# Nanobody variants against a URI-domain endonuclease

The target is a putative endonuclease containing a URI domain, from Bacteroidota; the sequence shown may be one domain of the protein.

Target sequence: MYVVYAIKSTVANRIYVGFTSDLKRRMREHNSGKTKSTKGFMPWELIYTEEVETRVLARIREKYWKSGIGKEKLKSLISD

The binder is a 125-residue nanobody (VHH), starting from: DVQLVESGGGLVQPGGSLRLSCAASGFIFSIKSMGWFRQAPGKEREFIGAITYLGDKTYYAVSEKGRFTISRDNSKNTLYLQMNSLRPEDTAVYYCAASSVHSNTRSNQGLYDYWGQGTLVTVSS

Computed backbone of the complex, before any changes:
Amino acid sequence: MYVVYAIKSTVANRIYVGFTSDLKRRMREHNSGKTKSTKGFMPWELIYTEEVETRVLARIREKYWKSGIGKEKLKSLISD
Amino acid sequence: DVQLVESGGGLVQPGGSLRLSCAASGFIFSIKSMGWFRQAPGKEREFIGAITYLGDKTYYAVSEKGRFTISRDNSKNTLYLQMNSLRPEDTAVYYCAASSVHSNTRSNQGLYDYWGQGTLVTVSS
């Protein structure tokens, strides 16, 4: 089982999408400066999670949420 | 198959207390935000409160602040609602719900993926 996730920077208008088999550990890594692509915009808040059965499916869903259409959908889900 | 099953409802006197449970199965509980809602007869479903996936933060409807406490036990896949100082207007069917979205719009019932069937709470003399 894998978790596809999206996080939003608390300090900039940035969304990062990834997948992991261990969400709790991965969130700590993002928020402790251990991930090059996200360390510049810490802290990060979780905004979306989705479970998928396989790594292949996780990669497909990650690609969707990384796309411009996917990121606009994420913004609409968290907007008030 | 996904299931959310509420329990612990029943008849209670005004001023009394009740603890509701919501047992989850068929999905990864520990990656979901959870919420409690209720629906009184003839009224729309209303938000009570929510809890983050780790259980480290809780959010409550303004009207329910101080009387209700939400908690979760991720090792037991269970969500809880402790209700104190109950009033007749708290009479409703209480629903638990699970969401993939982890945002400050937690009162939006359209963002919840899964819903329980509800448990009836009746507050009456």
């Amino acid at each position: 089982m894998y978790v596809v996730y999206a996080i939003k920077s608390t300090v900039a208008n940035r969304i990062y999408v990834g997948f992991t088999s261990d969400l709790k550990r991965r969130m700590r890594e993002h928020n402790s400066g251990k991930t090059k692509s996200t360390k510049g915009f810490m802290p990060w808040e979780l905004i979306y999670t989705e479970e998928v059965e396989t790594r292949v499916l996780a990669r497909i869903r990650e690609k969707y949420w990384k796309s411009g259409i996917g990121k606009e959908k994420l913004k609409s889900l968290i907007s008030d | 198959d996904v299931q959310l099953v509420e329990s612990g409802g029943g008849l209670v006197q005004p001023g009394g207390s009740l603890r509701l449970s919501c047992a989850a199965s068929g999905f990864i509980f520990s990656i979901k935000s959870m919420g409690w809602f209720r629906q009184a007869p003839g009224k729309e479903r209303e938000f009570i409160g929510a809890i983050t996936y780790l259980g480290d933060k809780t959010y409550y409807a303004v009207s329910e602040k101080g009387r209700f406490t939400i908690s979760r036990d991720n090792s037991k896949n269970t969500l809880y609602l402790q209700m104190n100082s109950l009033r007749p207007e708290d009479t409703a069917v209480y629903y638990c719900a699970a969401s993939s979205v982890h945002s400050n719009t937690r009162s939006n019932q359209g963002l919840y993926d899964y819903w329980g069937q509800g448990t009836l709470v009746t507050v009456s003399s």

The site on the target comprises strand residues V3, L46 to T49 and E51, helical residues L23, K24, M27 and S76 to I78, and loop residues M1, S79 and D80. Numbering is sequential along each chain and follows no antibody scheme.

All structures and binding outcomes here are computed, not measured. Each variant is made from, and compared with, the best binder so far, called the baseline.

## S to T at position 100, H to V at position 102

Does this pair make the binder stick better to the target?

Prediction: No, binding is far worse. In the starting design, these CDR3 residues form backbone-to-backbone hydrogen bonds with a target strand, S100 with T49 and H102 with I47. The variant cannot be placed reliably, so contacts cannot explain the loss.

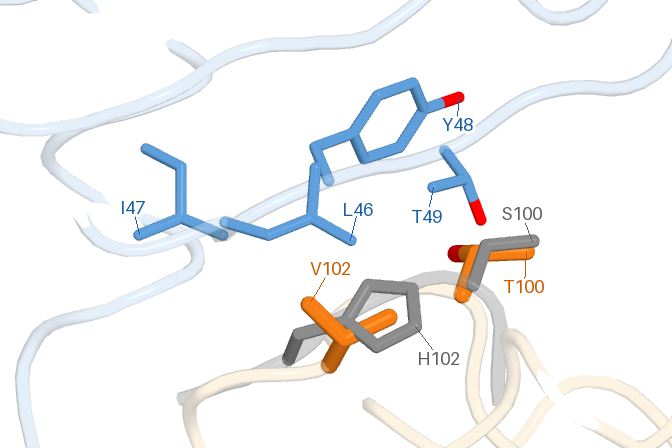
Binder S to T at position 100 and H to V at position 102 near target L46 to T49, with old side chains gray, new ones orange and target residues blue. These views use one predicted model apiece and draw its polar contacts as dashes; the text goes by what most predictions agree on, which may be fewer bonds.

## L to K at position 54, S to L at position 100

Is this combination beneficial, detrimental or neutral?

Prediction: Strongly detrimental. Binder L54 in CDR2 rests against target K24, whereas lysine finds no lasting partner, perhaps because like charges repel. Binder L100 keeps the backbone pairing with target T49 but lacks serine's side-chain hydrogen bond. Either substitution could be responsible.

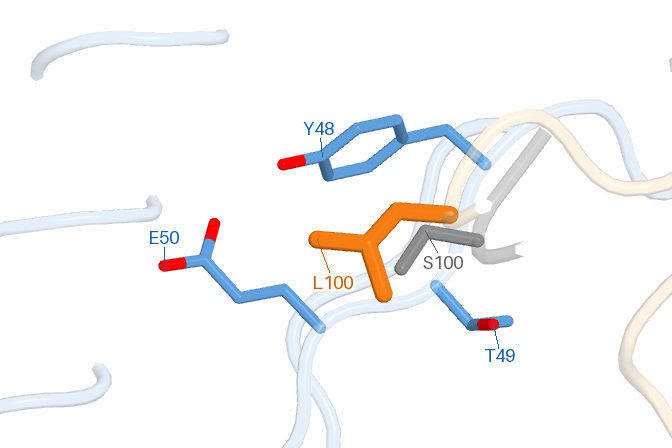
Binder S to L at position 100, with target Y48, T49 and E50.

## H to V at position 102

Does this substitution alone push affinity up or down?

Prediction: Neither direction, it seems, so the baseline stays. Valine keeps the packing along target L46 to T49 and the backbone pairing with I47, but loses the hydrogen bond to T49. The binder shifts, and new bonds from its K32 and R106 to the target backbone may offset packing lost elsewhere.

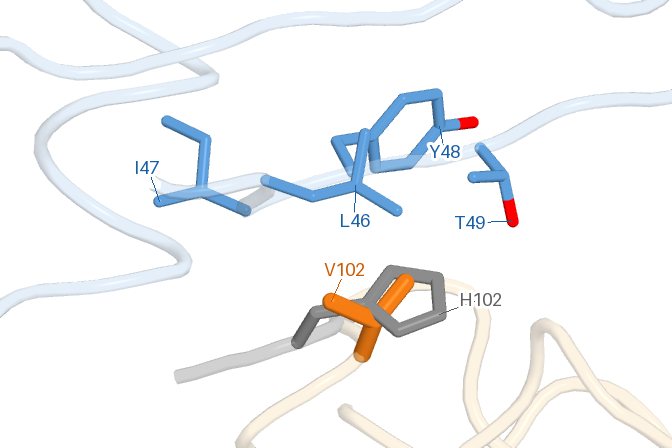
Binder H to V at position 102, with target L46 to T49.

## Y to R at position 53

How does arginine here alter recognition of the target?

Prediction: Recognition worsens greatly. Binder Y53 in CDR2 lies against target L23 and L46. Arginine reaches only L46, and binder I31 also loses L23. A flexible, charged side chain probably covers these leucines less well than an aromatic ring.

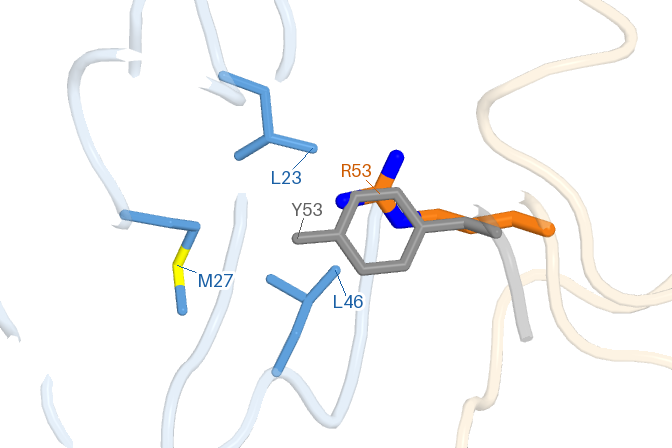
Binder Y to R at position 53, with target L23, M27 and L46.

## N to V at position 104, T to I at position 105

Do these CDR3 substitutions improve affinity?

Prediction: No, affinity drops sharply. Binder V104 gains contact with target I78 and D80, but I105 only grazes D80, where threonine sits snugly, and binder Y53 loses target L23. Nonpolar side chains may be poor neighbours for the acidic D80.

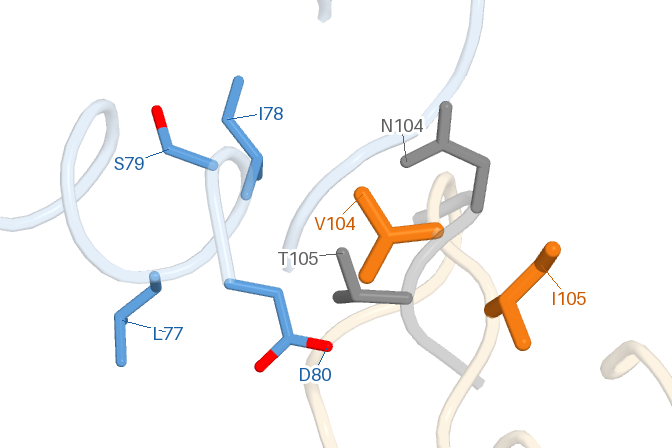
Binder N to V at position 104 and T to I at position 105, with target L77 to D80.

## F to Y at position 27, I to F at position 31

Do these CDR1 substitutions give a stronger or weaker binder?

Prediction: Much weaker. In the baseline, binder I31 fits against target V3, L23 and T49, while binder F27 only brushes target E51. A ring at position 31 may be too bulky, but the variant has no dependable pose to confirm this.

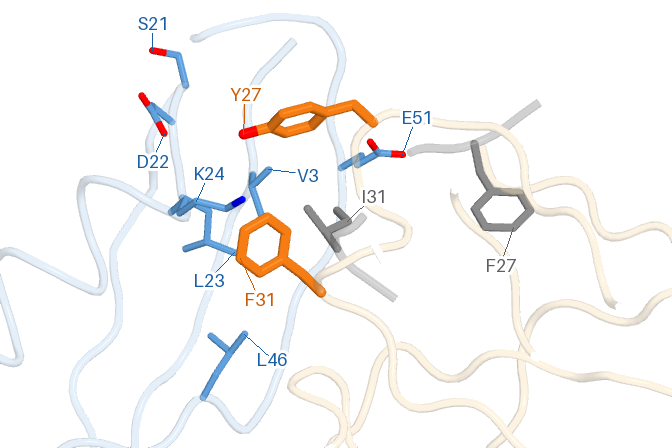
Binder F to Y at position 27 and I to F at position 31, with target residues including V3, L23 and E51.

## S to G at position 100, H to N at position 102

Does the binder stick better with these smaller residues?

Prediction: No, binding is worse. Both backbone pairings survive, but binder G100 loses target Y48. Binder N102 packs only against target I47, though it adds a hydrogen bond to the L46 backbone. Side chains evidently may contribute something that backbone pairing cannot replace.

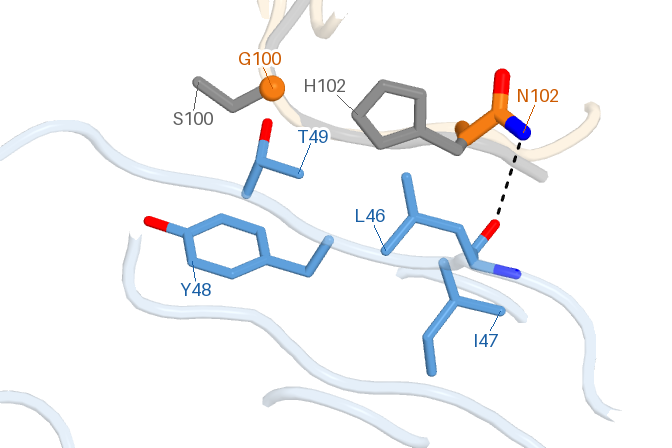
Binder S to G at position 100 and H to N at position 102, with target L46 to T49.

## F to K at position 27, T to Y at position 105

Which label fits this pair: beneficial, detrimental or neutral?

Prediction: Detrimental, by a wide margin. The variant adds charge near target E51 and a large ring where threonine meets target D80. Its placement is too uncertain to show which does the harm.

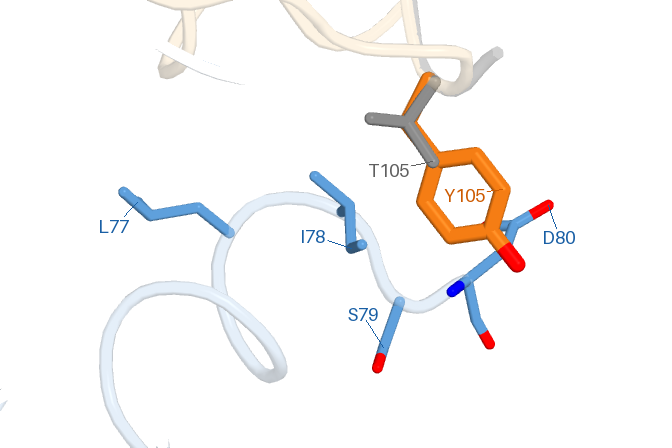
Binder T to Y at position 105, overlaid on the baseline pose, with target L77 to D80.

## I to F at position 28, Y to W at position 53

Do these larger side chains move affinity up or down?

Prediction: Up, and this variant becomes the baseline. Binder W53 keeps target L23 and L46 and also reaches K24 and M27. Binder F28 meets target M1 and E51 just as isoleucine does. Tryptophan's broader ring is a plausible source of the gain, although the pair does not isolate it.

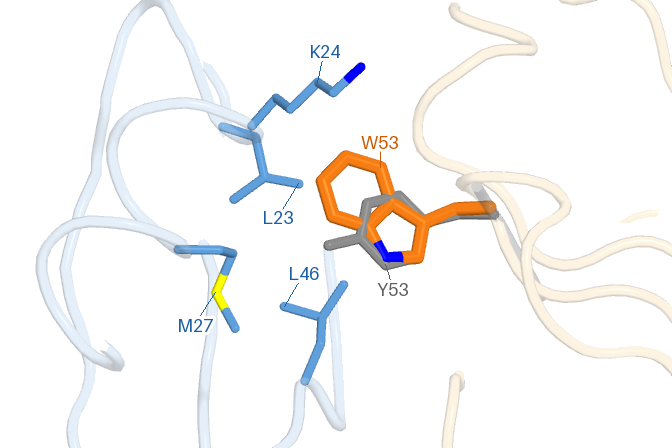
Binder Y to W at position 53, with target L23, K24, M27 and L46.

## W to G at position 53, G to E at position 110

What do these substitutions do to recognition?

Prediction: Recognition worsens severely. Glycine removes the ring covering target L23, K24, M27 and L46, while binder G110 has no regular target partner to lose. No reliable pose emerges, so blaming the missing ring is only an inference.

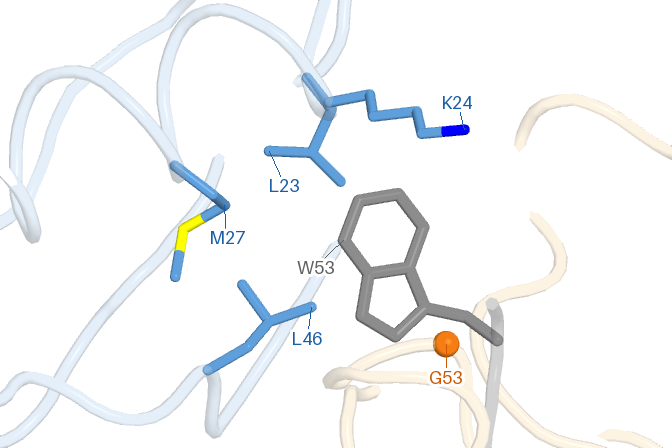
Binder W to G at position 53, overlaid on the baseline pose, with target L23, K24, M27 and L46.

## F to V at position 27, W to L at position 53

Does replacing both aromatic residues improve affinity?

Prediction: No, affinity falls steeply. Both binder positions stay hydrophobic but shrink, one near target E51 and the other over the patch around target L23. Without a trustworthy pose, the contacts offer no explanation.

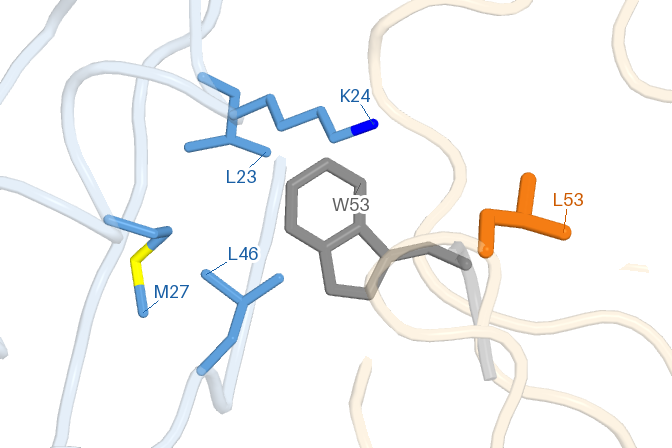
Binder W to L at position 53, overlaid on the baseline pose, with target L23, K24, M27 and L46.

## W to L at position 53

Is the binder stronger or weaker with this substitution alone?

Prediction: Far weaker. Leucine keeps target L46 but loses L23, K24 and M27. This substitution is therefore enough for a large loss even with binder F27 intact. The patch seems to need a broad ring as well as hydrophobicity.

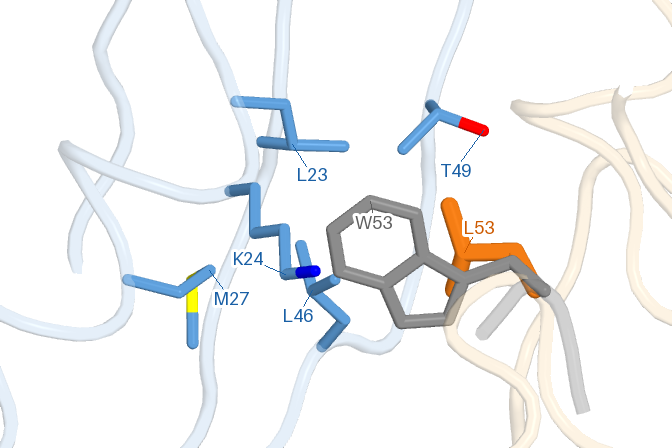
Binder W to L at position 53, with target L23, K24, M27, L46 and T49.

## H to V at position 102, T to N at position 105

Does this pair help the binder hold the target?

Prediction: No, binding is much worse. In the baseline, binder H102 lies along the target strand and T105 touches target I78. The variant has no credible placement. Valine alone is neutral in the starting design, which casts suspicion on asparagine or the combination, though the baseline has since changed.

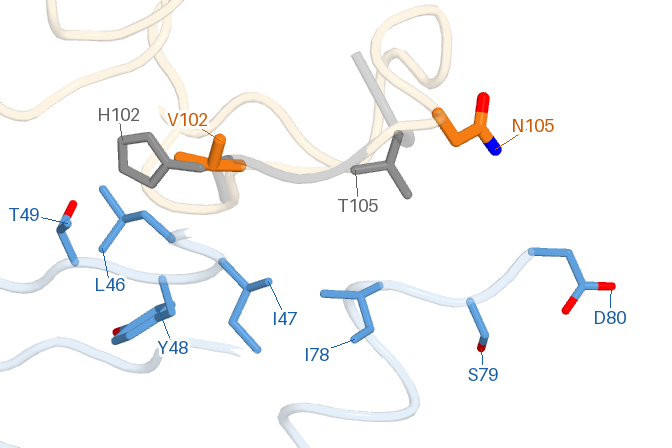
Binder H to V at position 102 and T to N at position 105, with target L46 to T49 and I78 to D80.

## T to R at position 105

Is arginine here beneficial, detrimental or neutral?

Prediction: Beneficial, and R105 joins the baseline. Where threonine touches only target I78, arginine lies along I78 to D80, hydrogen bonds to the backbone of S76, L77 and S79, and forms a salt bridge with D80. Its long, positive side chain probably suits a helix end with free carbonyls and a nearby acid.

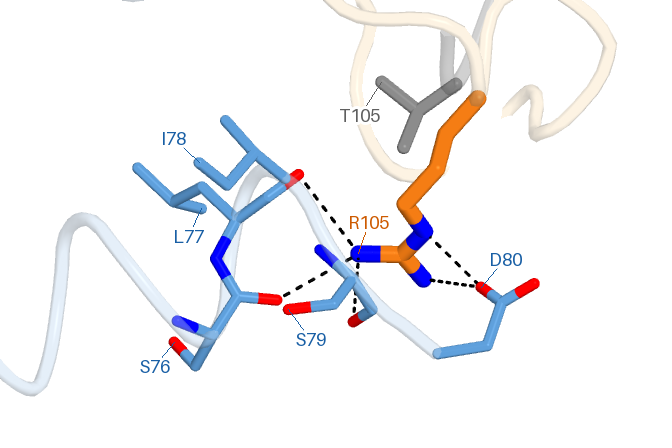
Binder T to R at position 105, with target S76 to D80.

## F to R at position 27, L to Y at position 111

In which direction does this pair push affinity?

Prediction: Far down. In the baseline, binder F27 and L111 only skim target E51 and L77, respectively. These marginal contacts do not explain the loss, and the variant's pose is uncertain. F27 might instead support the shape of CDR1, but it is never substituted alone.

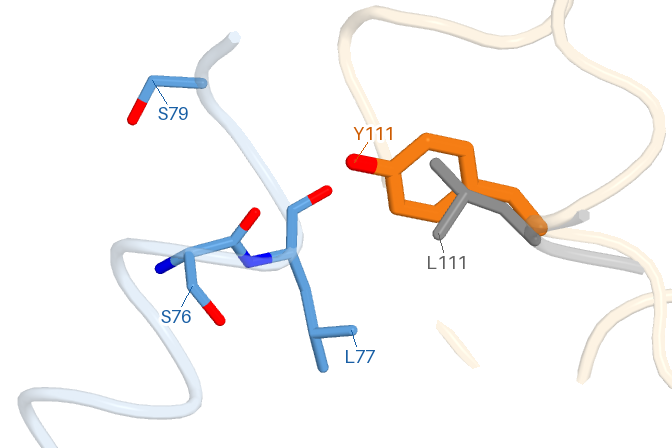
Binder L to Y at position 111, overlaid on the baseline pose, with target S76, L77 and S79.

## F to I at position 28, S to T at position 100

How does recognition respond to these substitutions?

Prediction: Recognition worsens. Binder I28 keeps target E51 but loses V3, and binder T100 loses serine's side-chain hydrogen bond to the target T49 backbone. Elsewhere, binder I31 loses some packing and R105 its salt bridge. Threonine's branch may fit poorly against the strand, though its effect is not isolated.

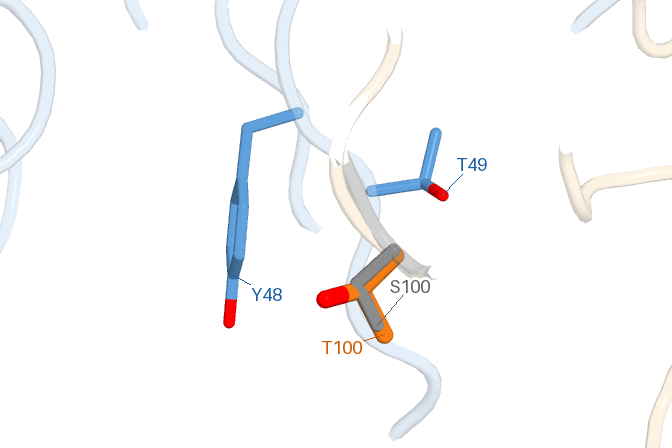
Binder S to T at position 100, with target Y48 and T49.

## I to A at position 31

Does shortening this side chain improve affinity?

Prediction: No, affinity drops. Alanine preserves the backbone hydrogen bond to target T49 but gives up the packing against V3, L23, T49 and E51. Isoleucine appears to fill a partly hydrophobic space that a methyl group cannot.

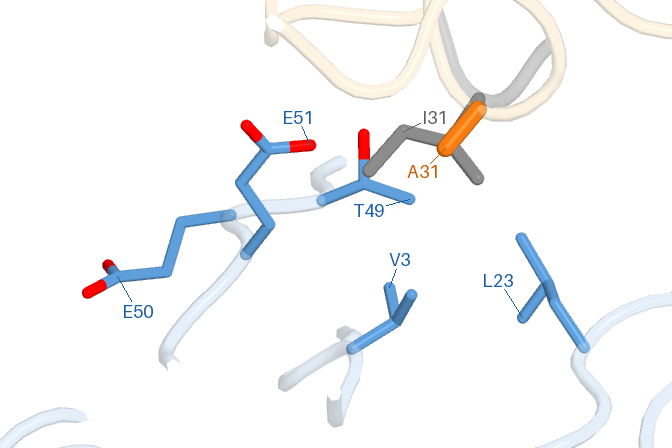
Binder I to A at position 31, with target V3, L23 and T49 to E51.

## F to I at position 28, S to A at position 33

Would you call the result a stronger or weaker binder?

Prediction: Stronger, and both substitutions enter the baseline. The contacts do not show why: binder I28 loses target V3, binder I31 loses target E51, and position 33 has no persistent target contact before or after. Alanine might act through loop shape, but neither substitution is tested alone.

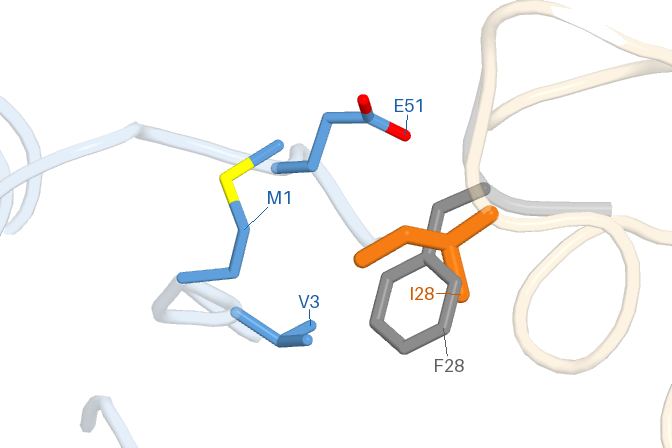
Binder F to I at position 28, with target M1, V3 and E51.

## What this target wants from a binder

The best design overall is: DVQLVESGGGLVQPGGSLRLSCAASGFIFSIKAMGWFRQAPGKEREFIGAITWLGDKTYYAVSEKGRFTISRDNSKNTLYLQMNSLRPEDTAVYYCAASSVHSNRRSNQGLYDYWGQGTLVTVSS

It differs from the start by S to A at position 33, Y to W at position 53 and T to R at position 105. Its predicted binding is far better, and its interface is modelled with confidence.

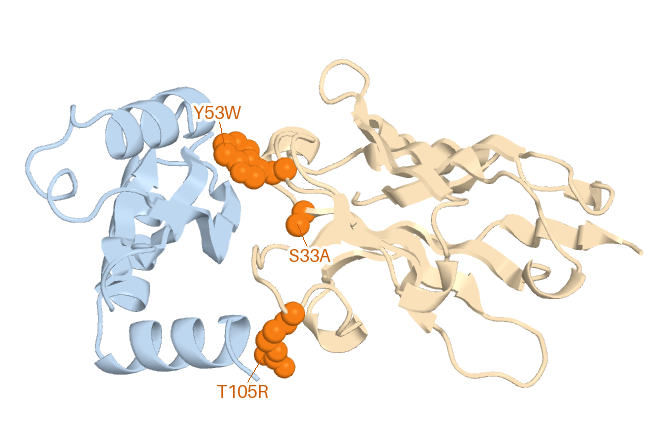
The final complex, with the target pale blue, the binder pale orange and side chains that differ from the start as orange spheres.

The predictions favor a CDR3 that pairs its backbone with target T49 and I47 through binder positions 100 and 102. Serine at 100 adds a side-chain hydrogen bond, and every replacement fares worse, though always alongside another substitution. Position 102 accepts histidine or, in the starting design, valine.

Around this pairing, they favor isoleucine at binder position 31 against target V3 and L23, a broad aromatic ring at 53 over target L23, K24, M27 and L46, and arginine at 105 beside target S76 to D80. Binder position 28 holds target E51 with either isoleucine or phenylalanine.

They argue against leucine or arginine at binder position 53 and alanine at 31. With less certainty, because the evidence comes from paired substitutions, they also discourage replacing binder F27 or putting isoleucine, tyrosine or asparagine at 105.